Substitutions in a minibinder against a Pseudomonas DUF4259 protein

A leucine set among glutamates is the most distinctive residue of this site on the target, a DUF4259 domain-containing protein from Pseudomonas. A neighboring helix adds a run of further acidic side chains. The binder is a helical minibinder of 67 residues. Every structure and effect described here is a prediction, and none rests on a binding measurement.

Target sequence: MGTWALHAFGNDEAADFLDDLTAKGDLELVTQAVQDAVEQEDYLEAPSAELALAAIEVLCALRGSPSPLFLAQKDLPEWLNAQAGRDAQVSNDTALQAIDRLLGGSSELAELYEESDENDAWRDGVLALRERVAGLAVEPQRRAQAGR

Starting binder: MSERLEKILRFMSGKEESFIARMAEARAAGDREKMEKIRERYRKRMQPLIDLFLQVEEEEEAEARAQ

Backbone model:
């Protein structure tokens, strides 16, 4: 599995999700991808986990914290500007739950990476995203108030 | 078949199920360009998984011979 397979946008699920997001402009796609990862019973299947990671990168961008990874995607910076402050209907806490679940013991994606010598790099990238989401819970409301 | 190989095959099976669902949606919409993108991305993703399966299979055969 090459380095492009490690990051949130480097797989087929994420690429198809981004095409749908930018073509339809429907932020419910972000909400649904995150909620599905939390709500899937017993075992989190890898396609759902991959979709959730991509959706959470988008969520961070919508909430004022786009990652370098997000900004490097061809169509996403312009798409983000076009949103004009629109947001998805899903909490930062739900996104944190999704991340913790996909890193956990009943996650197909985590199990696959354990077979790979890229596991540490993958986990580091996911934990960096988790820190970004955690920062949203503290920072965005202060900025909005300050900018009024 | 080993648990390692079964996990890889299960992962590949889940990718196939997702691919079928996405393709069916694109076909229902009549979006031929989207169908081609989904097809190419699936092929591109599956190749490293096949390679991983074959690599693990070879490792396990080598370990069995070394015993």
């Amino acid at each position: 599995m090459g380095t492009w397979a490690l990051h949130a946008f480097g797989n087929d699920e994420a690429a198809d999700f981004l095409d749908d997001l930018t073509a339809k402009g429907d932020l419910e796609l972000v909400t649904q991808a995150v909620q599905d990862a939390v709500e899937q019973e017993d075992y989190l299947e890898a396609p759902s986990a991959e979709l959730a990671l991509a959706a959470i990168e988008v969520l961070c961008a919508l909430r004022g914290s786009p990652s370098p990874l997000f900004l490097a995607q061809k169509d996403l910076p312009e798409w983000l500007n076009a949103q004009a402050g629109r947001d998805a209907q899903v909490s930062n806490d739900t996104a944190l739950q999704a991340i913790d679940r996909l890193l956990g013991g009943s996650s197909e994606l985590a199990e696959l990476y354990e077979e790979s010598d890229e596991n540490d790099a993958w986990r580091d990238g996911v934990l960096a995203l988790r820190e970004r989401v955690a920062g949203l819970a503290v920072e965005p409301q202060r900025r909005a108030q300050a900018g009024r | 078949m080993s648990e390692r190989l079964e996990k890889i095959l299960r992962f590949m099976s889940g990718k196939e199920e997702s691919f079928i669902a996405r393709m069916a949606e694109a076909r229902a919409a009549g979006d031929r360009e989207k169908m081609e993108k989904i097809r190419e991305r699936y092929r591109k993703r599956m190749q490293p998984l096949i390679d991983l399966f074959l690599q693990v299979e070879e490792e396990e055969e080598a370990e069995a011979r070394a015993q």

At the start, binder Phe11 lies against that leucine, target Leu112, while the binder's lysines and arginines face the target's acids. Each variant is made from the baseline, the best design so far, and compared with it. All substitutions are in the binder.

The first variant combines p.Lys34Leu, p.Ile38Leu and p.Tyr42Met and gives a large predicted loss. In the baseline, these helix 2 positions supply a salt bridge from Lys34 to target Asp20 and light contacts with target Asp16 and Asp12. Leucine cannot make that bridge, but the variant has no reliable placement on the target, so the cause stays open.

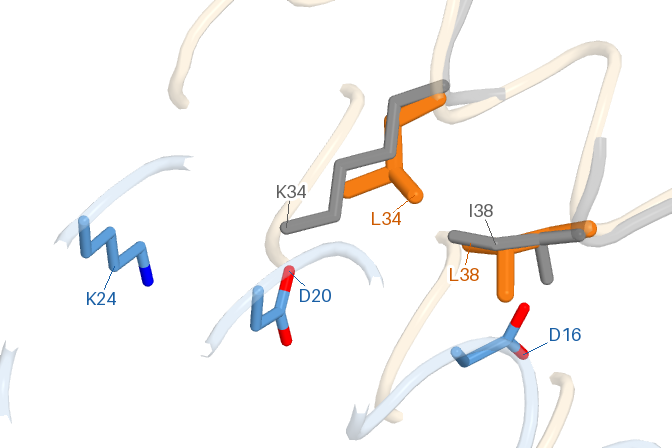
Substitutions p.Lys34Leu and p.Ile38Leu, overlaid on the baseline pose near target Asp16, Asp20 and Lys24, with old side chains gray, new ones orange and target residues blue. Dashes in these pictures mark polar contacts in a single prediction; some don't hold up in repeat predictions, and the text doesn't count them.

With p.Lys7His, p.Glu25Phe and p.Tyr42Glu, the design is expected to be a much weaker binder, and its position is uncertain. Binder Lys7, on helix 1, only grazes target Glu111 and Glu115, and Glu25 has no stable partner. Removing a positive charge there while putting a glutamate near target Asp12 plausibly suits this acidic surface poorly.

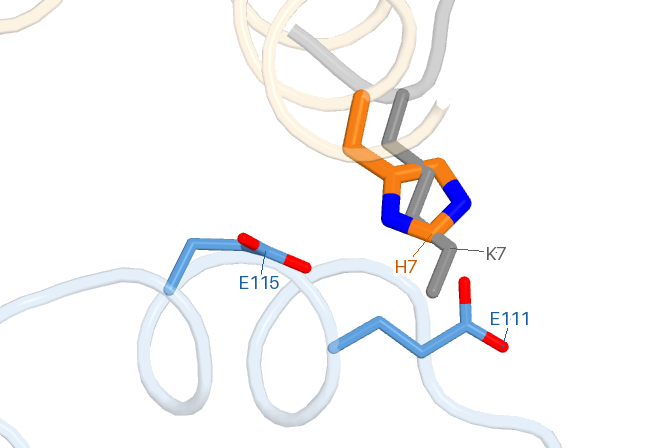
Substitution p.Lys7His beside target Glu111 and Glu115.

Next come p.Phe11His, p.Glu25Asp and p.Ile38Phe, with a large predicted loss. The baseline's Phe11 rests against target Ala46, Glu108, Leu109 and Leu112, and hydrogen-bonds to Glu108 through backbone. Histidine is smaller and more polar, which may suit this partly nonpolar patch less well, though no dependable complex emerges to test the idea.

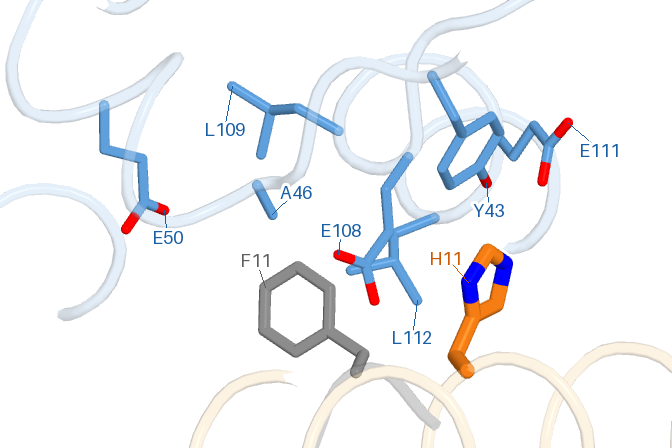
Substitution p.Phe11His with target Ala46, Glu108, Leu109 and Leu112.

The variant carrying p.Phe11Leu, p.Lys34Ala and p.Lys44His is expected to bind far more weakly. Leucine keeps position 11 hydrophobic but lacks the flat ring, alanine cannot bridge to target Asp20, and the replaced Lys44 only brushes target Trp4. The docking is unresolved, and the effects cannot be separated.

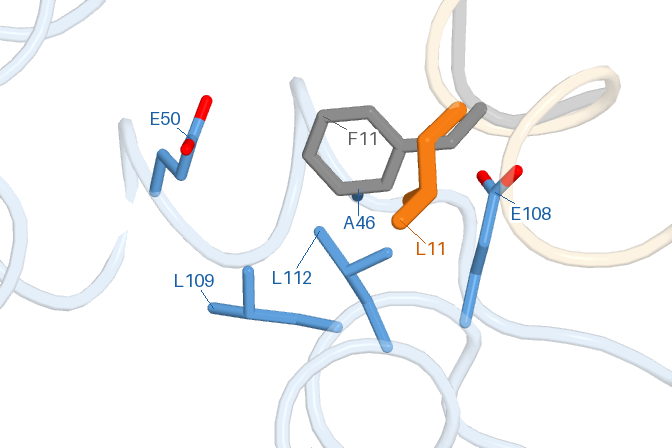
Substitution p.Phe11Leu overlaid on the baseline pose, near target Ala46, Leu109 and Leu112.

Together, p.Ile8Phe, p.Phe11Tyr and p.Leu52Tyr give a predicted loss. All three binder positions border target Leu112 in the baseline, Ile8 and Leu52 only lightly. Larger aromatic side chains could crowd that spot, but this is an inference, since the variant settles into no trustworthy pose.

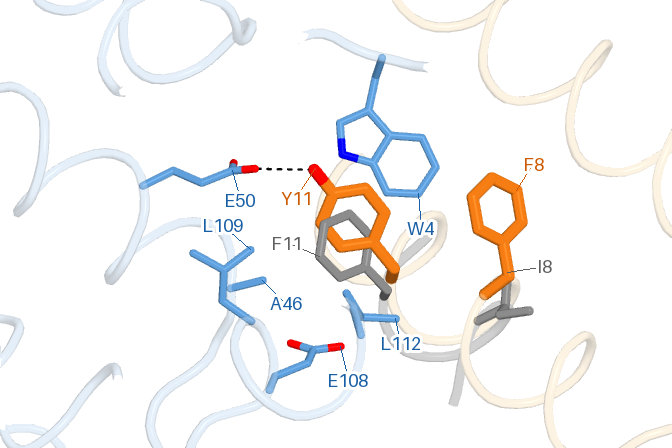
Substitutions p.Phe11Tyr and p.Ile8Phe with target Trp4, Ala46, Glu108 and Leu112.

A large predicted loss follows p.Lys15His, p.Arg22Lys and p.Arg41Tyr. In the baseline, binder Lys15 bridges to target Asp12, Glu13 and Glu50, Arg22 to Asp12, Glu13 and Asp16, and Arg41 to Asp16 and Asp19. Only position 22 stays reliably charged. Weaker attraction is a reasonable explanation, although the new contacts cannot be modelled with confidence.

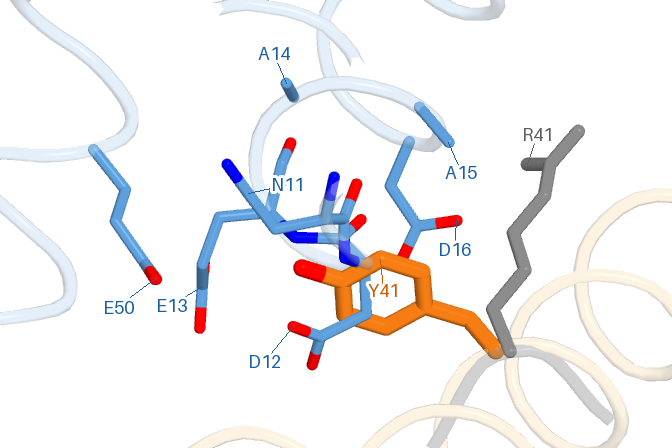
Substitution p.Arg41Tyr overlaid on the baseline pose, near target Asp12, Ala15 and Asp16.

The pair p.Ser18Arg and p.Pro48Glu yields a predicted gain. On helix 1, Arg18 turns the serine's hydrogen bond with target Glu13 into a salt bridge and still lies against target Pro47. Glu48 gives up the proline's contact with target Trp4, though removing a proline may steady helix 2. Binder Leu52 now presses on target Leu112, while Arg45 leaves target Asn11. Either substitution could be responsible, and both enter the baseline.

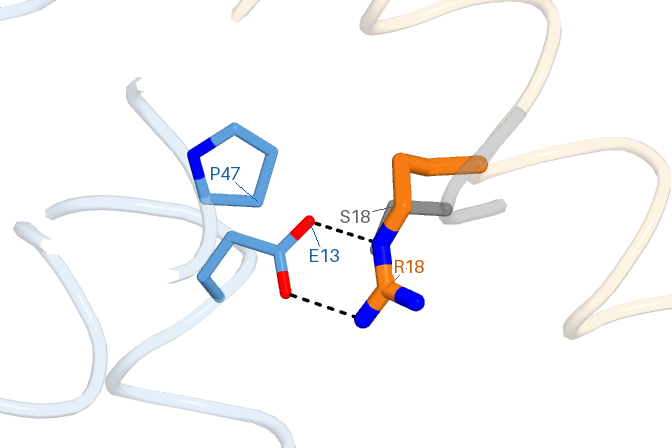
Substitution p.Ser18Arg with target Glu13 and Pro47.

Introducing p.Arg4Asn, p.Arg10His and p.Lys37His is expected to make a much weaker binder. The baseline's Arg4 holds target Glu115 by a salt bridge and a hydrogen bond to its backbone, Arg10 skims target Glu108, and Lys37 pairs with target Asp19. All three replacements are largely neutral, which may be why no clear binding mode appears.

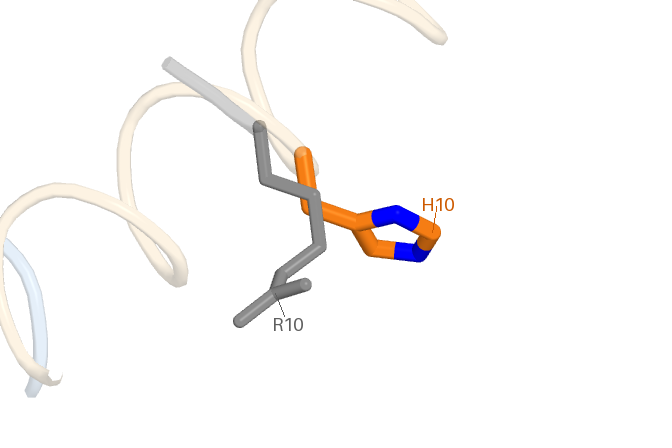
Substitution p.Arg10His overlaid on the baseline pose, with no target residue near enough to draw.

For p.Phe11Met, p.Arg22Lys and p.Ile38Ala, predicted binding is essentially unchanged, and the baseline stays. The pose, however, is different. Binder Met11 lies against target Asp19 and Ala23, away from the phenylalanine's patch. Lys22 bridges to target Asp12 in place of Asp16 and Asp20, and Ala38 has no lasting contact. The tie therefore does not show that methionine can do the ring's job.

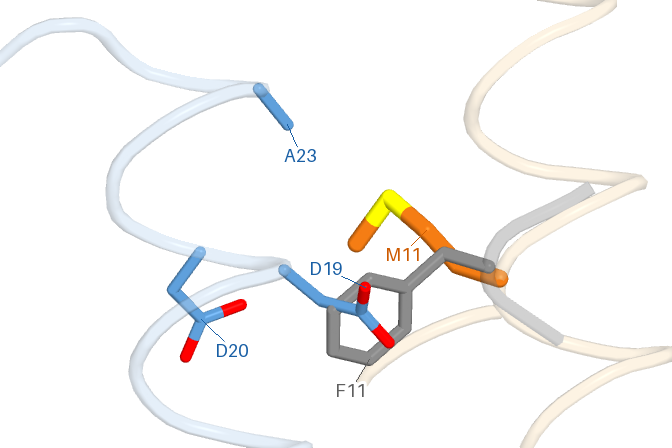
Substitution p.Phe11Met with the old binder overlaid on the new pose, near target Asp19, Asp20 and Ala23.

The set p.Arg4Pro, p.Lys37Ile and p.Arg45Lys brings a large predicted loss and leaves the binder's placement in doubt. Proline cannot pair with target Glu115 and may disturb the start of helix 1, while isoleucine cannot pair with target Asp19. Lysine keeps the charge with which binder Arg45 meets target Asp12 and Glu50, but its own effect is unknown.

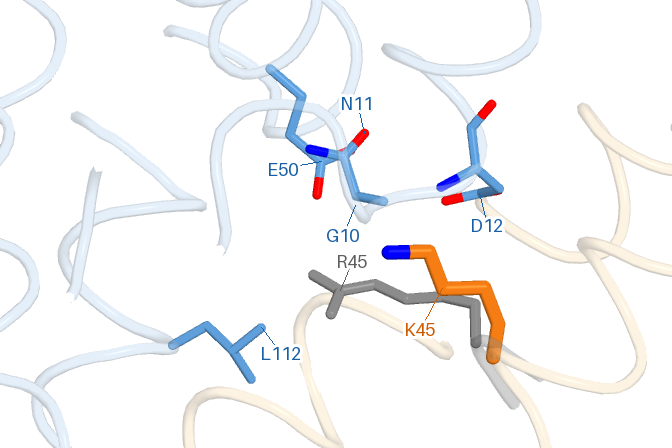
Substitution p.Arg45Lys overlaid on the baseline pose, near target Asn11, Asp12 and Glu50.

With p.Arg10Ala and p.Arg41Tyr, the result is a large predicted loss. Binder Tyr41 rests against target Asn11, Asp12 and Ala15 but lacks the arginine's bridges to Asp16 and Asp19. Ala10 drops a faint contact with target Glu108. Binder Lys15 also loses its bridge to target Glu13, and Arg22 and Lys34 lose theirs to Asp20. Ring packing appears to be a poor exchange for charge pairing, though the alanine may contribute.

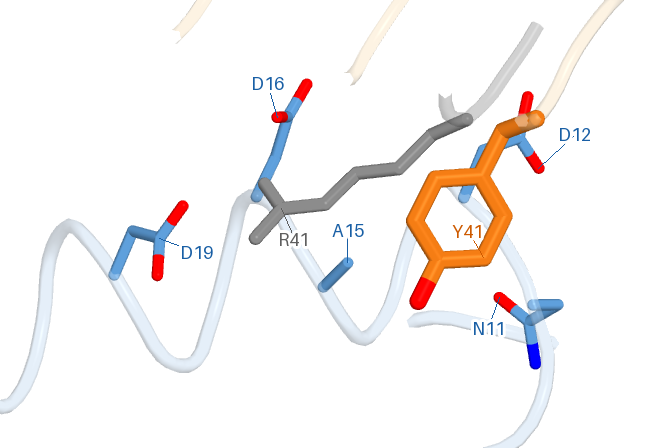
Substitution p.Arg41Tyr with target Asn11, Asp12, Ala15, Asp16 and Asp19.

A design bearing p.Arg22Tyr, p.Lys34Leu and p.Arg41Trp is expected to be a far weaker binder. The three original side chains together pair with target Asp16, Asp19 and Asp20. Their bulky, uncharged replacements offer these acids no countercharge, a likely reason why no convincing complex is found.

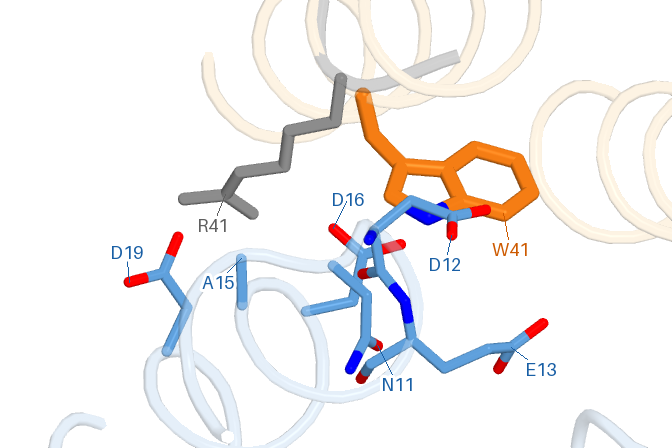
Substitution p.Arg41Trp overlaid on the baseline pose, near target Asp12, Asp16 and Asp19.

The combination p.Leu9Ala, p.Glu36Arg and p.Gln55Lys is expected to be a stronger binder, and becomes the baseline. Where Gln55 has no regular partner, Lys55 reaches from helix 2 to form a salt bridge with target Asp117 and a hydrogen bond to the backbone of Glu115. Binder Leu52 also gains contact with Glu115. Positions 9 and 36 make no sustained contact before or after, so the lysine is the most visible explanation, although the added overall positive charge may help too.

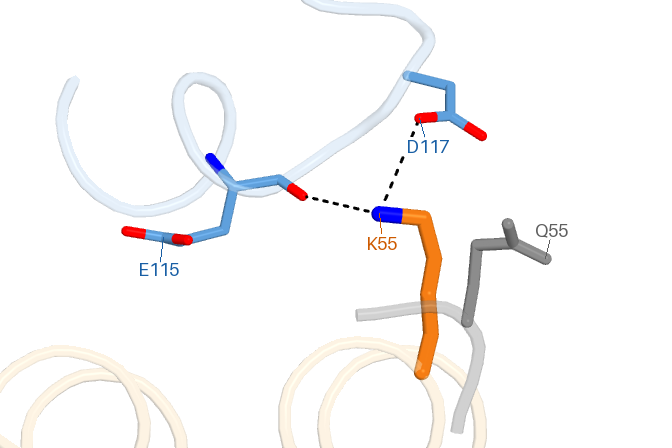
Substitution p.Gln55Lys with target Glu115 and Asp117.

Substituting p.Lys37Ala, p.Ile38Leu and p.Arg45Asp produces a predicted gain, and all three are carried forward. Binder position 37 gives up its bridge to target Asp19, and position 45 loses its contacts with target Trp4, Asp12 and Glu50. The pose shifts, leaving Leu38 just touching target Asp12. Binder Arg22 now lies against Asp12 and bridges to target Glu13, and Lys34 pairs with target Asp16, while Lys15 lets go of Asp12 and Glu13. The lost bridges do not explain a gain; the shifted seating may simply fit better.

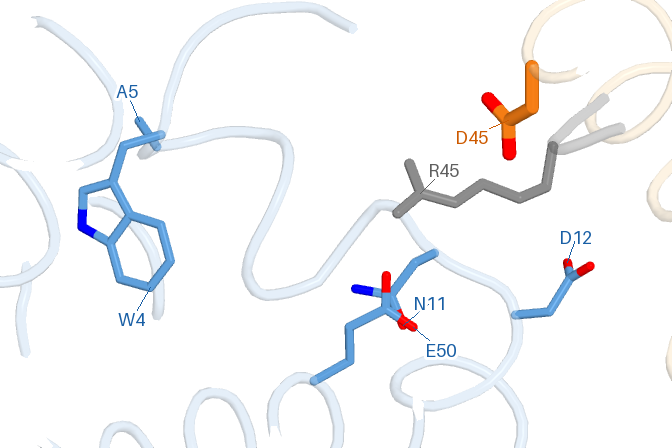
Substitution p.Arg45Asp with target Trp4, Asn11, Asp12 and Glu50.

After p.Glu6Arg, p.Arg32Val and p.Gln47Gly, there is no appreciable predicted change, so the baseline is kept. None of these binder positions engages the target in either design. Binder Glu48 loses a contact that it makes with target Met1 in the baseline, at no evident cost.

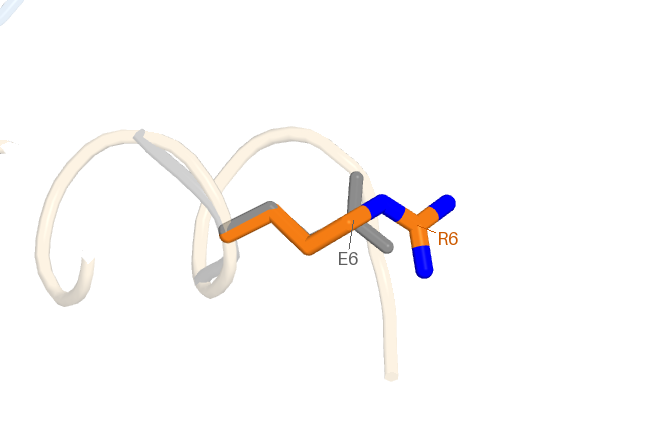
Substitution p.Glu6Arg, with no target residue within drawing range.

The variant with p.Arg22Gln, p.Leu38Ile and p.Lys55Glu shows a large predicted loss. It adopts a different pose, in which none of the new residues holds a contact. Glutamine forfeits the bridges to target Glu13 and Asp16, and glutamate puts a negative charge where Lys55 pairs with target Asp117. Both helices probably lose an attachment point.

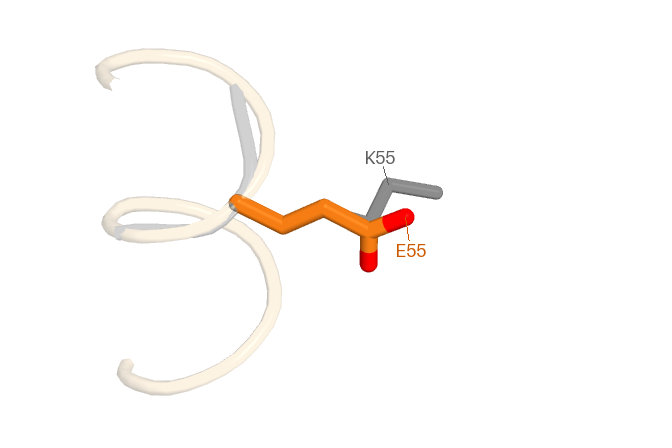
Substitution p.Lys55Glu with the old binder overlaid on the new pose and no target residue close enough to show.

Combining p.Arg22Lys, p.Ala37Arg and p.Lys55Arg is expected to give a much weaker binder. Lys22 keeps the bridges to target Glu13 and Asp16 but no longer rests on Asp12. Arg37 adds bridges to target Asp12, Asp16 and Asp19, whereas Arg55 loses the lysine's hold on target Glu115 and Asp117. Binder Ile8 gains contact with Glu115 as Val56 loses it, and Glu48 leaves target Met1. Extra salt bridges are evidently not enough, and geometry at position 55 may matter as well as charge.

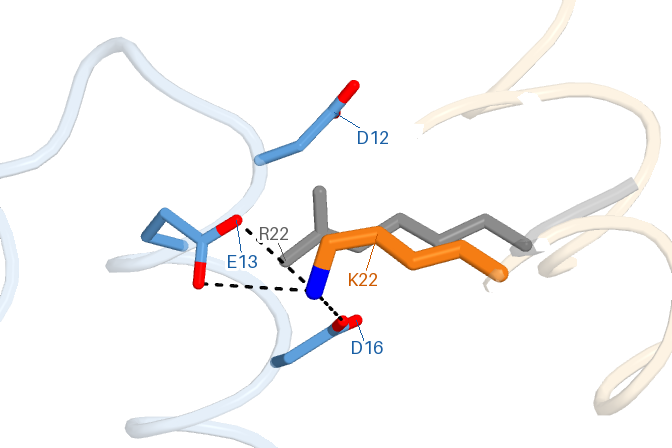
Substitution p.Arg22Lys with target Asp12, Glu13 and Asp16.

With p.Phe11Val, p.Glu48Gln and p.Lys55Arg comes a large predicted loss, and the pose cannot be trusted. Valine is probably too short to cover target Ala46 and Leu112 as the ring does. The other substitutions alter Glu48, which hydrogen-bonds to the backbone of target Met1, and Lys55, the partner of target Asp117. No single cause can be assigned.

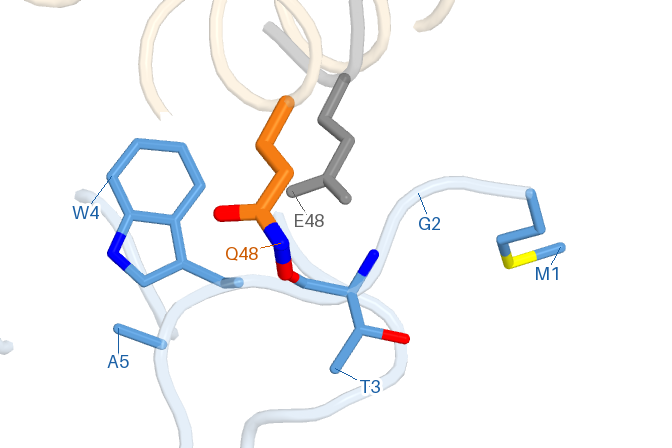
Substitution p.Glu48Gln with target Met1, Gly2, Thr3 and Trp4.

The best design overall carries p.Leu9Ala, p.Ser18Arg, p.Glu36Arg, p.Lys37Ala, p.Ile38Leu, p.Arg45Asp, p.Pro48Glu and p.Gln55Lys. It is expected to be a far stronger binder than the starting design, and its interface is modelled with confidence.

Final binder: MSERLEKIARFMSGKEERFIARMAEARAAGDREKMRALRERYRKDMQELIDLFLKVEEEEEAEARAQ

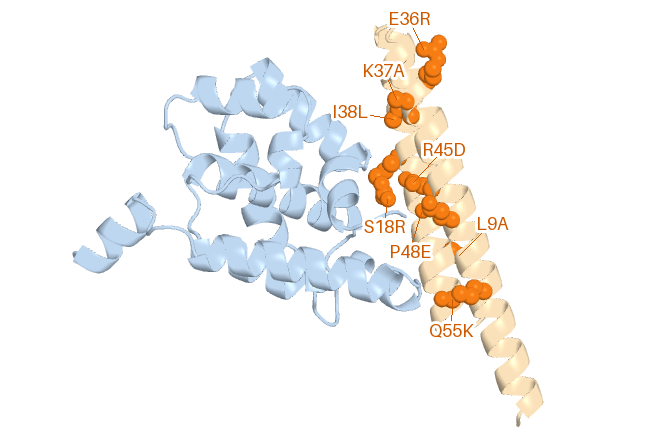
The final complex, with the target pale blue, the binder pale orange and side chains that differ from the start as orange spheres.

For this target, the predictions favor a hydrophobic center with well-placed positive charges around it. Binder Phe11 covers target Ala46, Glu108 and Leu112, with Leu49 and Leu52 also against Leu112 and Val56 against Glu115. Along one acidic stretch, binder Arg18 and Arg22 pair with target Glu13, Arg22 and Lys34 with Asp16, and Arg41 with Asp12. Along the other, binder Arg4 pairs with target Glu115, Lys7 with Glu111, and Lys55 with Asp117. Binder Glu48 meets the backbone of target Met1, while Glu59 sits near the like-charged target Glu115, a possible repulsion that remains untested.

The predictions disfavor variants with aromatic residues at binder position 41, uncharged residues at 4, 22 or 34, or glutamate or arginine at 55. No replacement of Phe11 comes with a predicted gain. Positive charge is not needed at every position, since the favored design does without it at 37 and 45. Because the substitutions all come in groups, these preferences are inferences about combinations, and they favor placing each charge where it can pair without disturbing the rest of the interface.